Mutations in a nanobody directed against a DUF4258 domain-containing protein

A protein surface that mixes acidic, basic and nonpolar groups within a short stretch of chain is a demanding one to bind. Burying a charge costs energy unless a partner replaces the lost water, and a nonpolar side chain helps only where it fits. The site considered here, on a DUF4258 domain-containing protein from the DPANN group, posed this problem over a region made largely of β-strand. The binder was a nanobody (VHH) of 126 residues. All structures and effects on binding described below came from computational prediction, and none was measured in the laboratory.

Target sequence: MRKRIKYSLHAEKRMIERGISEEQIKQILEGPDFVKSEGSKRRAEKAIDERKIRIVYIEEENYIKIVTVF

Starting nanobody sequence: QVQLVESGGGSVQAGGSLRLSCAASGNTLSNYTMGWFRQAPGKEREGVAALWGGTGSAYYADSVKGRFTVSLDNAKNTVYLQMNSLKPEDTALYYCAAYRSPEEEFALSPRQYNYWGQGTQVTVSA

Co-folded model of the target and the binder:
């Protein structure tokens, strides 16, 4: 069962600023190069098209919330 | 310093279940991240699931979420992959892998893993 992805306002702003698409966020979540725990959050990263993209997210019972992107 | 041996592969009809085992020797798994990977003919090896040996917490590829479960039996030094609701596209050679990670960390990229088993075949017929 795939959880719905929600984006914080900060994450949406960073995605626009950096030209990062929702499709790239999904690619990171599906096949991350690394995922680490940071308290209640997780940090995932993946190299996509010669660019390392990192996300911080919280996995809740019914959804994944993207907190920031960098 | 870790040797990995997979077992439990076989043939099953679509909708069926299989449990793969990965017996580890040479070290306990508490400082390792364990991964399951699969490779179908003509395709690149892809990550399926990972488990950190310190807590048994896990991370799954979206394609298997809700169908596959990875778990650890510390007493047997063995990691399992329970595969339910199998589909023909799950047909592949399945590998167990490990890399040393003293802190909780997951990877679904094969390049991060230093130790590999020899693989066990899973075949799912329509």
């Amino acid at each position: 069962m795939r959880k719905r992805i929600k984006y914080s306002l900060h994450a949406e702003k960073r995605m626009i600023e950096r030209g990062i698409s929702e499709e790239q966020i999904k690619q990171i979540l599906e096949g991350p190069d690394f995922v680490k725990s940071e308290g209640s959050k997780r940090r995932a990263e993946k190299a996509i098209d010669e660019r390392k993209i990192r996300i911080v997210y919280i996995e809740e019972e019914n959804y994944i919330k993207i907190v920031t992107v960098f | 310093q870790v040797q990995l041996v997979e077992s439990g592969g076989g043939s099953v009809q679509a909708g069926g279940s299989l449990r793969l085992s990965c017996a580890a020797s040479g070290n306990t798994l508490s400082n390792y991240t364990m991964g399951w990977f699969r490779q179908a003919p003509g395709k690149e090896r892809e990550g399926v699931a990972a488990l950190w040996g310190g807590t048994g917490s896990a991370y799954y590829a979206d394609s298997v979420k809700g169908r596959f479960t990875v778990s650890l039996d510390n007493a047997k030094n063995t990691v399992y992959l329970q595969m339910n609701s199998l589909k023909p596209e799950d047909t592949a050679l399945y590998y167990c892998a490990a890399y040393r990670s003293p802190e909780e960390e997951f990877a679904l990229s094969p390049r991060q893993y230093n130790y590999w088993g020899q693989g066990t075949q899973v075949t799912v017929s329509a």

Residues were numbered sequentially along each chain, without an antibody numbering scheme. Each design was made from, and compared with, the best sequence found up to that point, called the parent sequence. The starting nanobody, which served as the first parent, could not be placed on the target with confidence.

The first design combined Y59→W in CDR2 with F106→M in CDR3 and was predicted to be worse than the parent sequence. One mutation enlarged an aromatic side chain, and the other replaced a ring with a flexible thioether. Neither the parent nor the variant had a reliable binding mode, so the decline could not be traced to any contact, and both mutations were discarded.

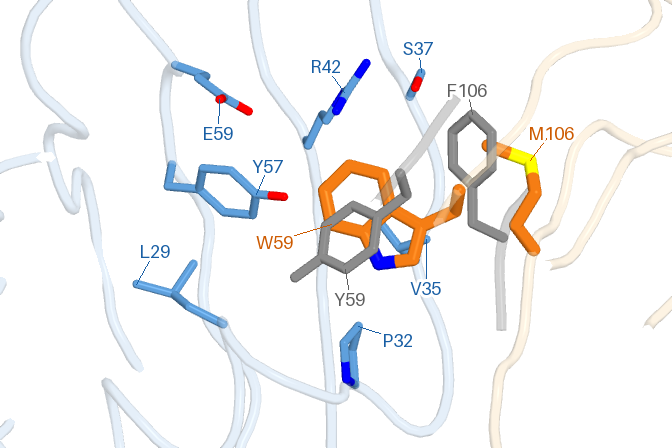
Close-up of Y59→W and F106→M with target residues including P32, V35, S37 and R42, showing old side chains in gray, new ones in orange and target residues in blue. In every panel, a dashed line is a polar contact in that particular model; the text follows the consensus of the predictions, so the two can differ.

The L108→R variant, altered in CDR3, was expected to show weaker binding than the parent sequence. Arginine put a long, positively charged side chain in place of a nonpolar one, but the position of the nanobody remained uncertain and no partner could be assigned to the charge. The parent was retained.

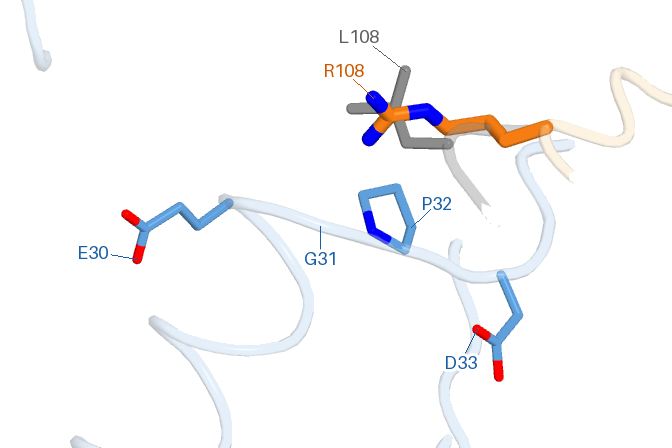
Close-up of L108→R with target residues E30, G31, P32 and D33.

Grafting F106→M alone onto the parent sequence left its predicted grip on the target about the same. The complex was still poorly defined, and the mutation was not kept. Its neutrality suggested that the decline in the first design had come from Y59→W, either alone or in combination with the methionine.

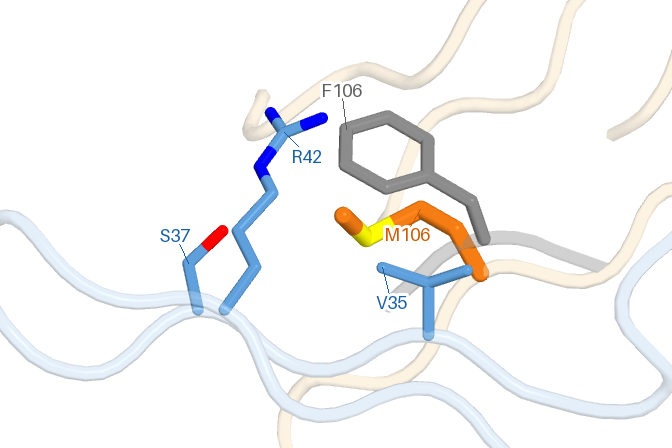
Close-up of F106→M with target residues V35, S37 and R42.

Introducing E104→L into CDR3 decreased the computed affinity for the target. The mutation exchanged a carboxylate for a branched hydrocarbon unable to form side-chain hydrogen bonds. Without a trustworthy model of either complex, the structural cause was unclear, and E104 was kept.

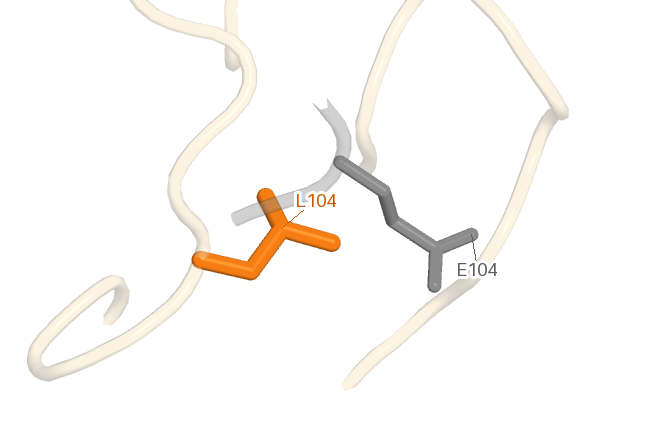
Close-up of E104→L, with the old binder laid onto the new pose and no target residue near enough to be drawn.

Set against the parent sequence, Y59→R was predicted to be worse. Replacing the CDR2 aromatic ring with a positive charge did not settle the nanobody on any site, so there were no contacts to account for the result. The mutation was dropped.

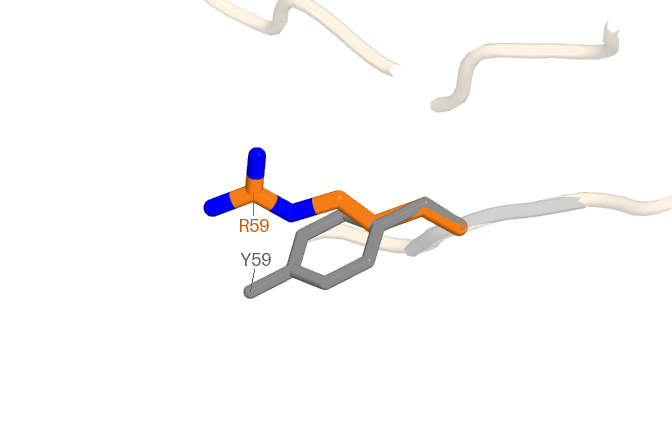
Close-up of Y59→R, with the old binder laid onto the new pose and no target residue within drawing range.

A variant carrying Y59→I and E104→L was expected to bind more weakly than the parent sequence. Its placement was again uncertain. Because E104→L had been unfavorable by itself, the result said little about isoleucine at position 59, and the parent stayed in place.

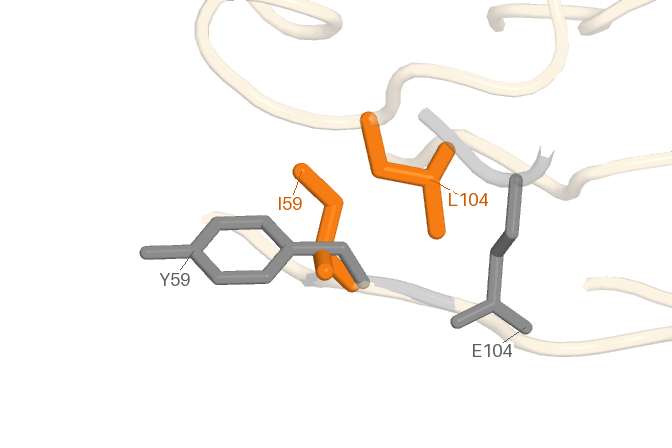
Close-up of Y59→I and E104→L, with the old binder laid onto the new pose and no target residue close enough to appear.

Grafting E105→W onto the parent sequence loosened its modelled grip on the target. A large indole took the place of an acidic side chain in CDR3 without producing a well-defined complex. The loss had no clear structural explanation, and the mutation was set aside.

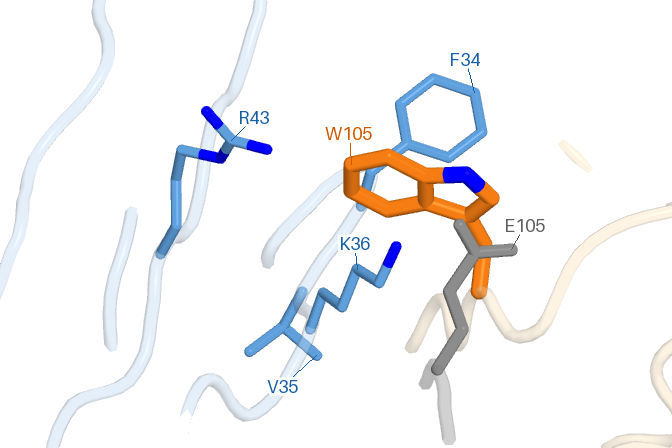
Close-up of E105→W with target residues F34, V35, K36 and R43.

Introducing Y59→I and L108→R together greatly increased the predicted affinity for the target, and the nanobody now adopted a confident pose. Binder I59 packed against target P32. Binder R108 hydrogen-bonded to the backbone of P32 and engaged target D33 through packing, a salt bridge and a hydrogen bond between the two main chains. The chemistry was complementary, with a compact aliphatic side chain against the proline ring and a guanidinium group against a carboxylate. Since L108→R alone had been unfavorable, the arginine apparently needed the change at position 59. Y59→I was never examined alone, however, so the gain could be assigned only to the pair. Both mutations entered the parent sequence.

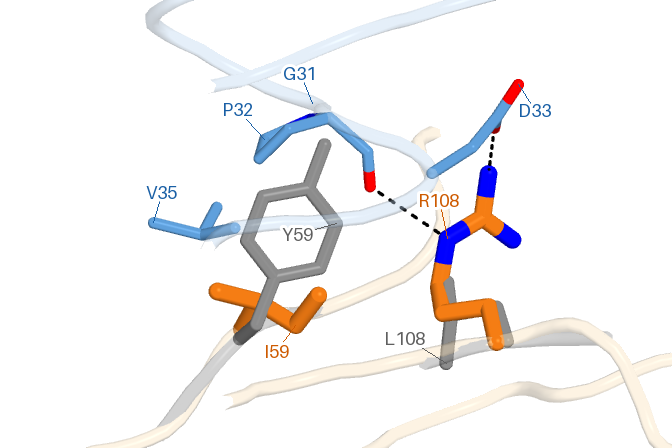
Close-up of Y59→I and L108→R with target residues G31, P32, D33 and V35, the old binder being laid onto the new pose.

Compared with this new parent sequence, A107→S in CDR3 was predicted to be better. The alanine had packed against target F34, whereas the serine only grazed D33 and F34, so the contacts did not explain the improvement. A small polar side chain may have suited the local conformation or solvent exposure of the loop, but that remained conjecture. The mutation was carried forward.

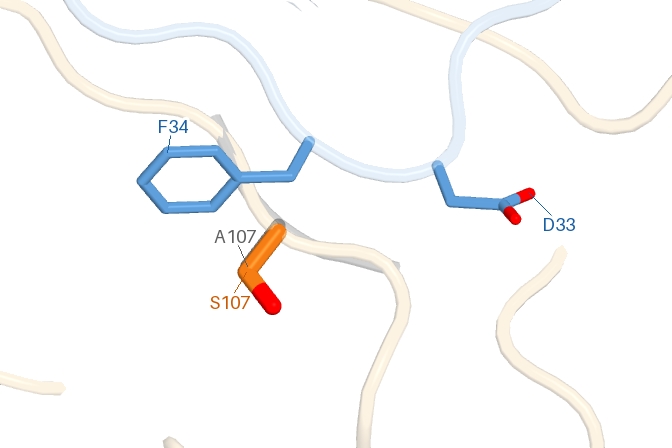
Close-up of A107→S with target residues D33 and F34.

The E105→Y variant was expected to show much weaker binding than the parent sequence. Binder E105 had lain against target F34 and K36 and formed a salt bridge with the lysine. With tyrosine in its place, the complex could no longer be modelled reliably. Glutamate offers both methylene groups for packing and a terminal negative charge, and a bulky neutral ring presumably could not fill this double role. E105 was retained.

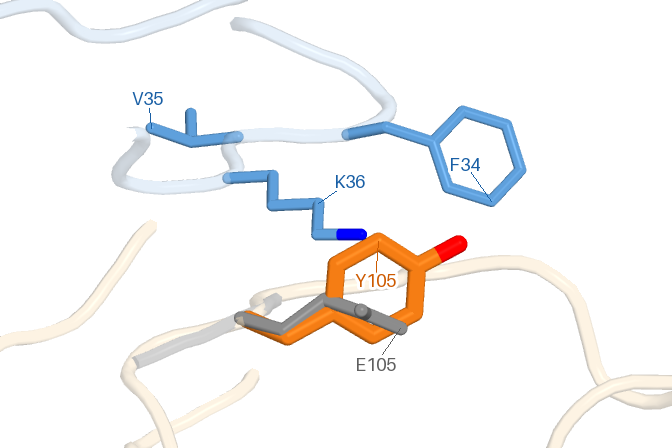
Close-up of E105→Y with target residues F34, V35 and K36.

Grafting S107→Y onto the parent sequence sharply loosened its computed grip on the target. The serine had made only glancing contact with target D33 and F34, yet its replacement left the nanobody without a dependable pose. Given that both alanine and serine had been accommodated, the likeliest reading was that a large ring did not fit where the loop passed F34. The mutation was rejected.

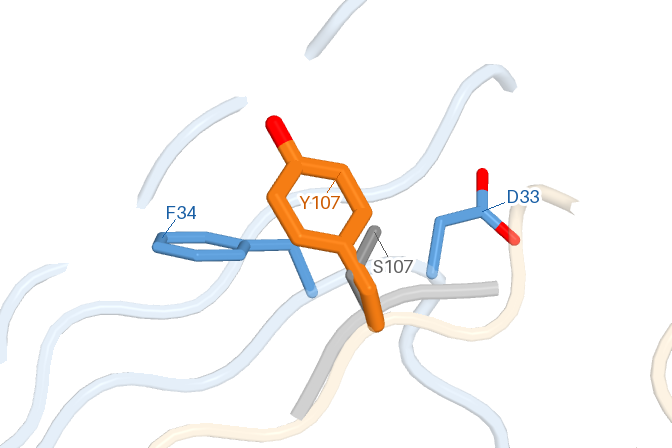
Close-up of S107→Y with target residues D33 and F34.

Introducing I59→F into the binder greatly decreased its predicted affinity. The isoleucine had rested on target P32, and with phenylalanine no defined binding mode remained. Both side chains are nonpolar, so shape probably mattered more than hydrophobicity alone. This agreed with the earlier designs, in which tyrosine, tryptophan and arginine at position 59 had never accompanied a well-defined complex. I59 was kept.

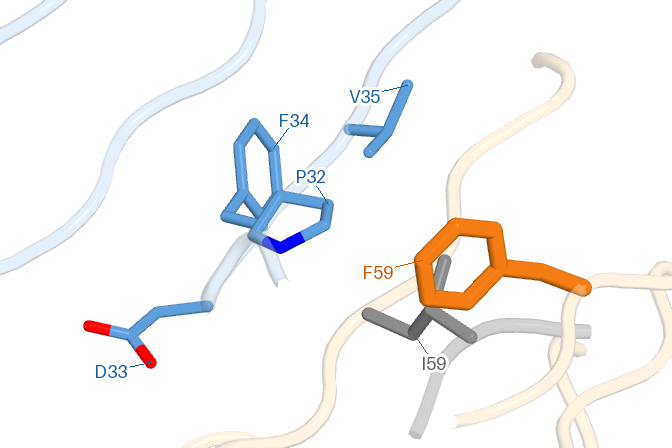
Close-up of I59→F with target residues P32, D33, F34 and V35.

Relative to the parent sequence, the combination of E104→R and S107→N was predicted to be worse. Binder E104 had hydrogen-bonded to target S37, including through the main chain, and had formed a salt bridge with target R42. The arginine preserved the hydrogen bonding and added packing on S37, but brought a positive charge close to R42. N107, meanwhile, packed against target F34. Turning an attraction into a repulsion was a plausible cause of the decline, although the two mutations were not separated and the asparagine could have contributed. Neither was adopted.

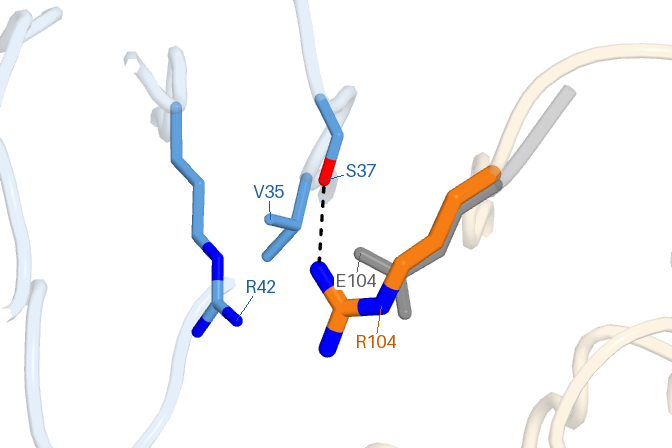
Close-up of E104→R with target residues V35, S37 and R42.

The F106→K variant was expected to show stronger binding than the parent sequence. The phenylalanine had packed on target V35 and shared a main-chain hydrogen bond with it. The lysine kept that bond and gave up the packing, while the neighboring binder residue S107 settled against target F34. Position 106 therefore seemed to contribute mainly through its backbone, a view compatible with the earlier neutrality of methionine. The lysine formed no salt bridge, and the gain may instead have reflected a closer fit of the loop once the ring was gone. The mutation joined the parent sequence.

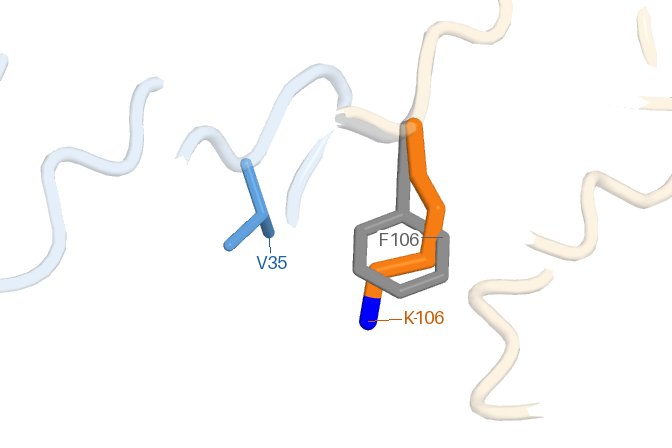
Close-up of F106→K with target residue V35.

Grafting R108→Y onto the parent sequence markedly loosened its modelled grip on the target. The tyrosine maintained the main-chain hydrogen bond with target D33 and packed against that residue, and binder E104 gained packing on target S37. The salt bridge from R108 to D33 was lost, however. Because the backbone pairing survived, the comparison pointed to the charge pair as an important contribution that extra packing could not replace. R108 was retained.

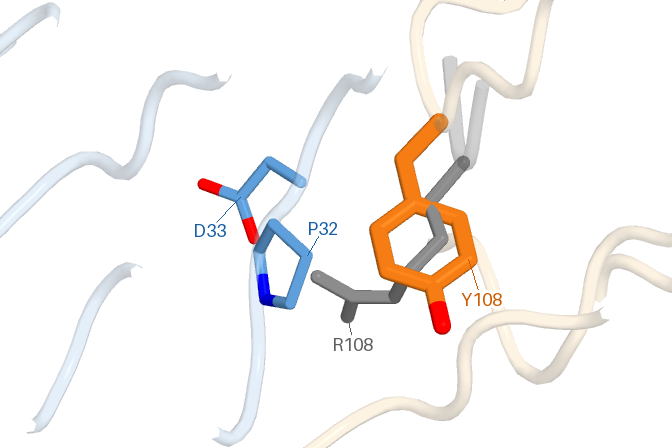
Close-up of R108→Y with target residues P32 and D33.

Introducing E103→D and S107→Y into CDR3 greatly decreased the computed affinity. In the parent sequence, binder E103 had only brushed target S37, and S107 had packed on target F34. The variant could not be positioned with confidence. S107→Y alone had caused a similar collapse in an earlier parent and was probably sufficient here, which left the effect of shortening the acidic side chain at position 103 unknown. Both mutations were discarded.

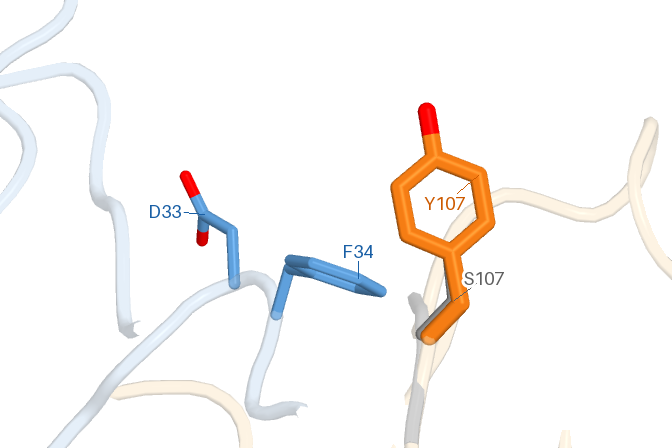
Close-up of S107→Y with target residues D33 and F34.

Set against the parent sequence, E105→N with Q112→L, both in CDR3, was predicted to be far worse. N105 still packed on target F34 but lost both the packing and the salt bridge that glutamate had made with target K36. Binder Q112 had only skimmed F34, and the leucine made no persistent contact with the target. The loss of K36 was the more likely cause, in keeping with the result for E105→Y, although a contribution from Q112→L could not be excluded. The parent was unchanged.

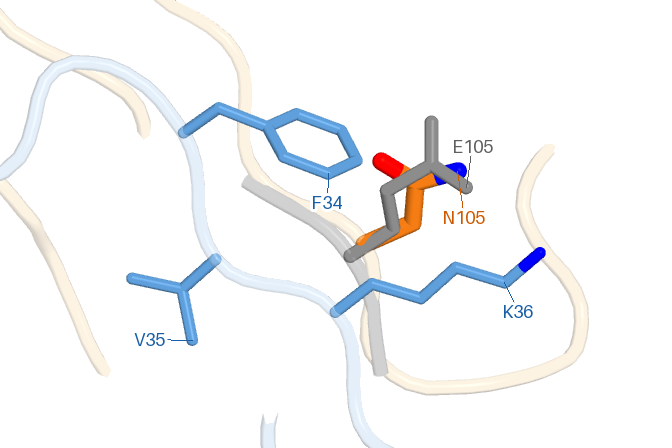
Close-up of E105→N with target residues F34, V35 and K36.

The best design overall was thus the one obtained with F106→K. It differed from the starting nanobody by Y59→I, F106→K, A107→S and L108→R, had a confidently modelled interface, and was predicted to bind far better than the start.

Final nanobody sequence: QVQLVESGGGSVQAGGSLRLSCAASGNTLSNYTMGWFRQAPGKEREGVAALWGGTGSAIYADSVKGRFTVSLDNAKNTVYLQMNSLKPEDTALYYCAAYRSPEEEKSRSPRQYNYWGQGTQVTVSA

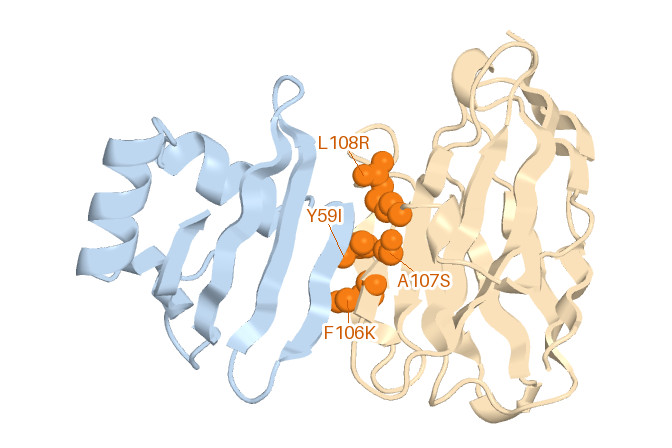
The whole final complex, with the target in pale blue, the binder in pale orange and the side chains that differ from the start as orange spheres.

Taken together, the predictions favored a CDR3 that ran along the target strand from D33 to S37, with the main chains of binder residues 104, 106 and 108 hydrogen-bonded to target S37, V35 and D33, respectively. Along this pairing they favored matched charges, namely glutamate at 104 for target R42, glutamate at 105 for target K36 and arginine at 108 for target D33. Target F34 was best met by E105 and a small residue at 107, preferably serine, and target P32 by the compact, branched isoleucine at 59. Position 106 did better with a flexible lysine than with phenylalanine. In the framework, binder D62 formed a salt bridge with target K46 and binder K65 hydrogen-bonded to the backbone of target E30, although neither was tested by mutation. The predictions disfavored aromatic rings at 59, 105, 107 and 108, as well as designs that removed or reversed the charges at 104, 105 or 108, even where new packing appeared in exchange.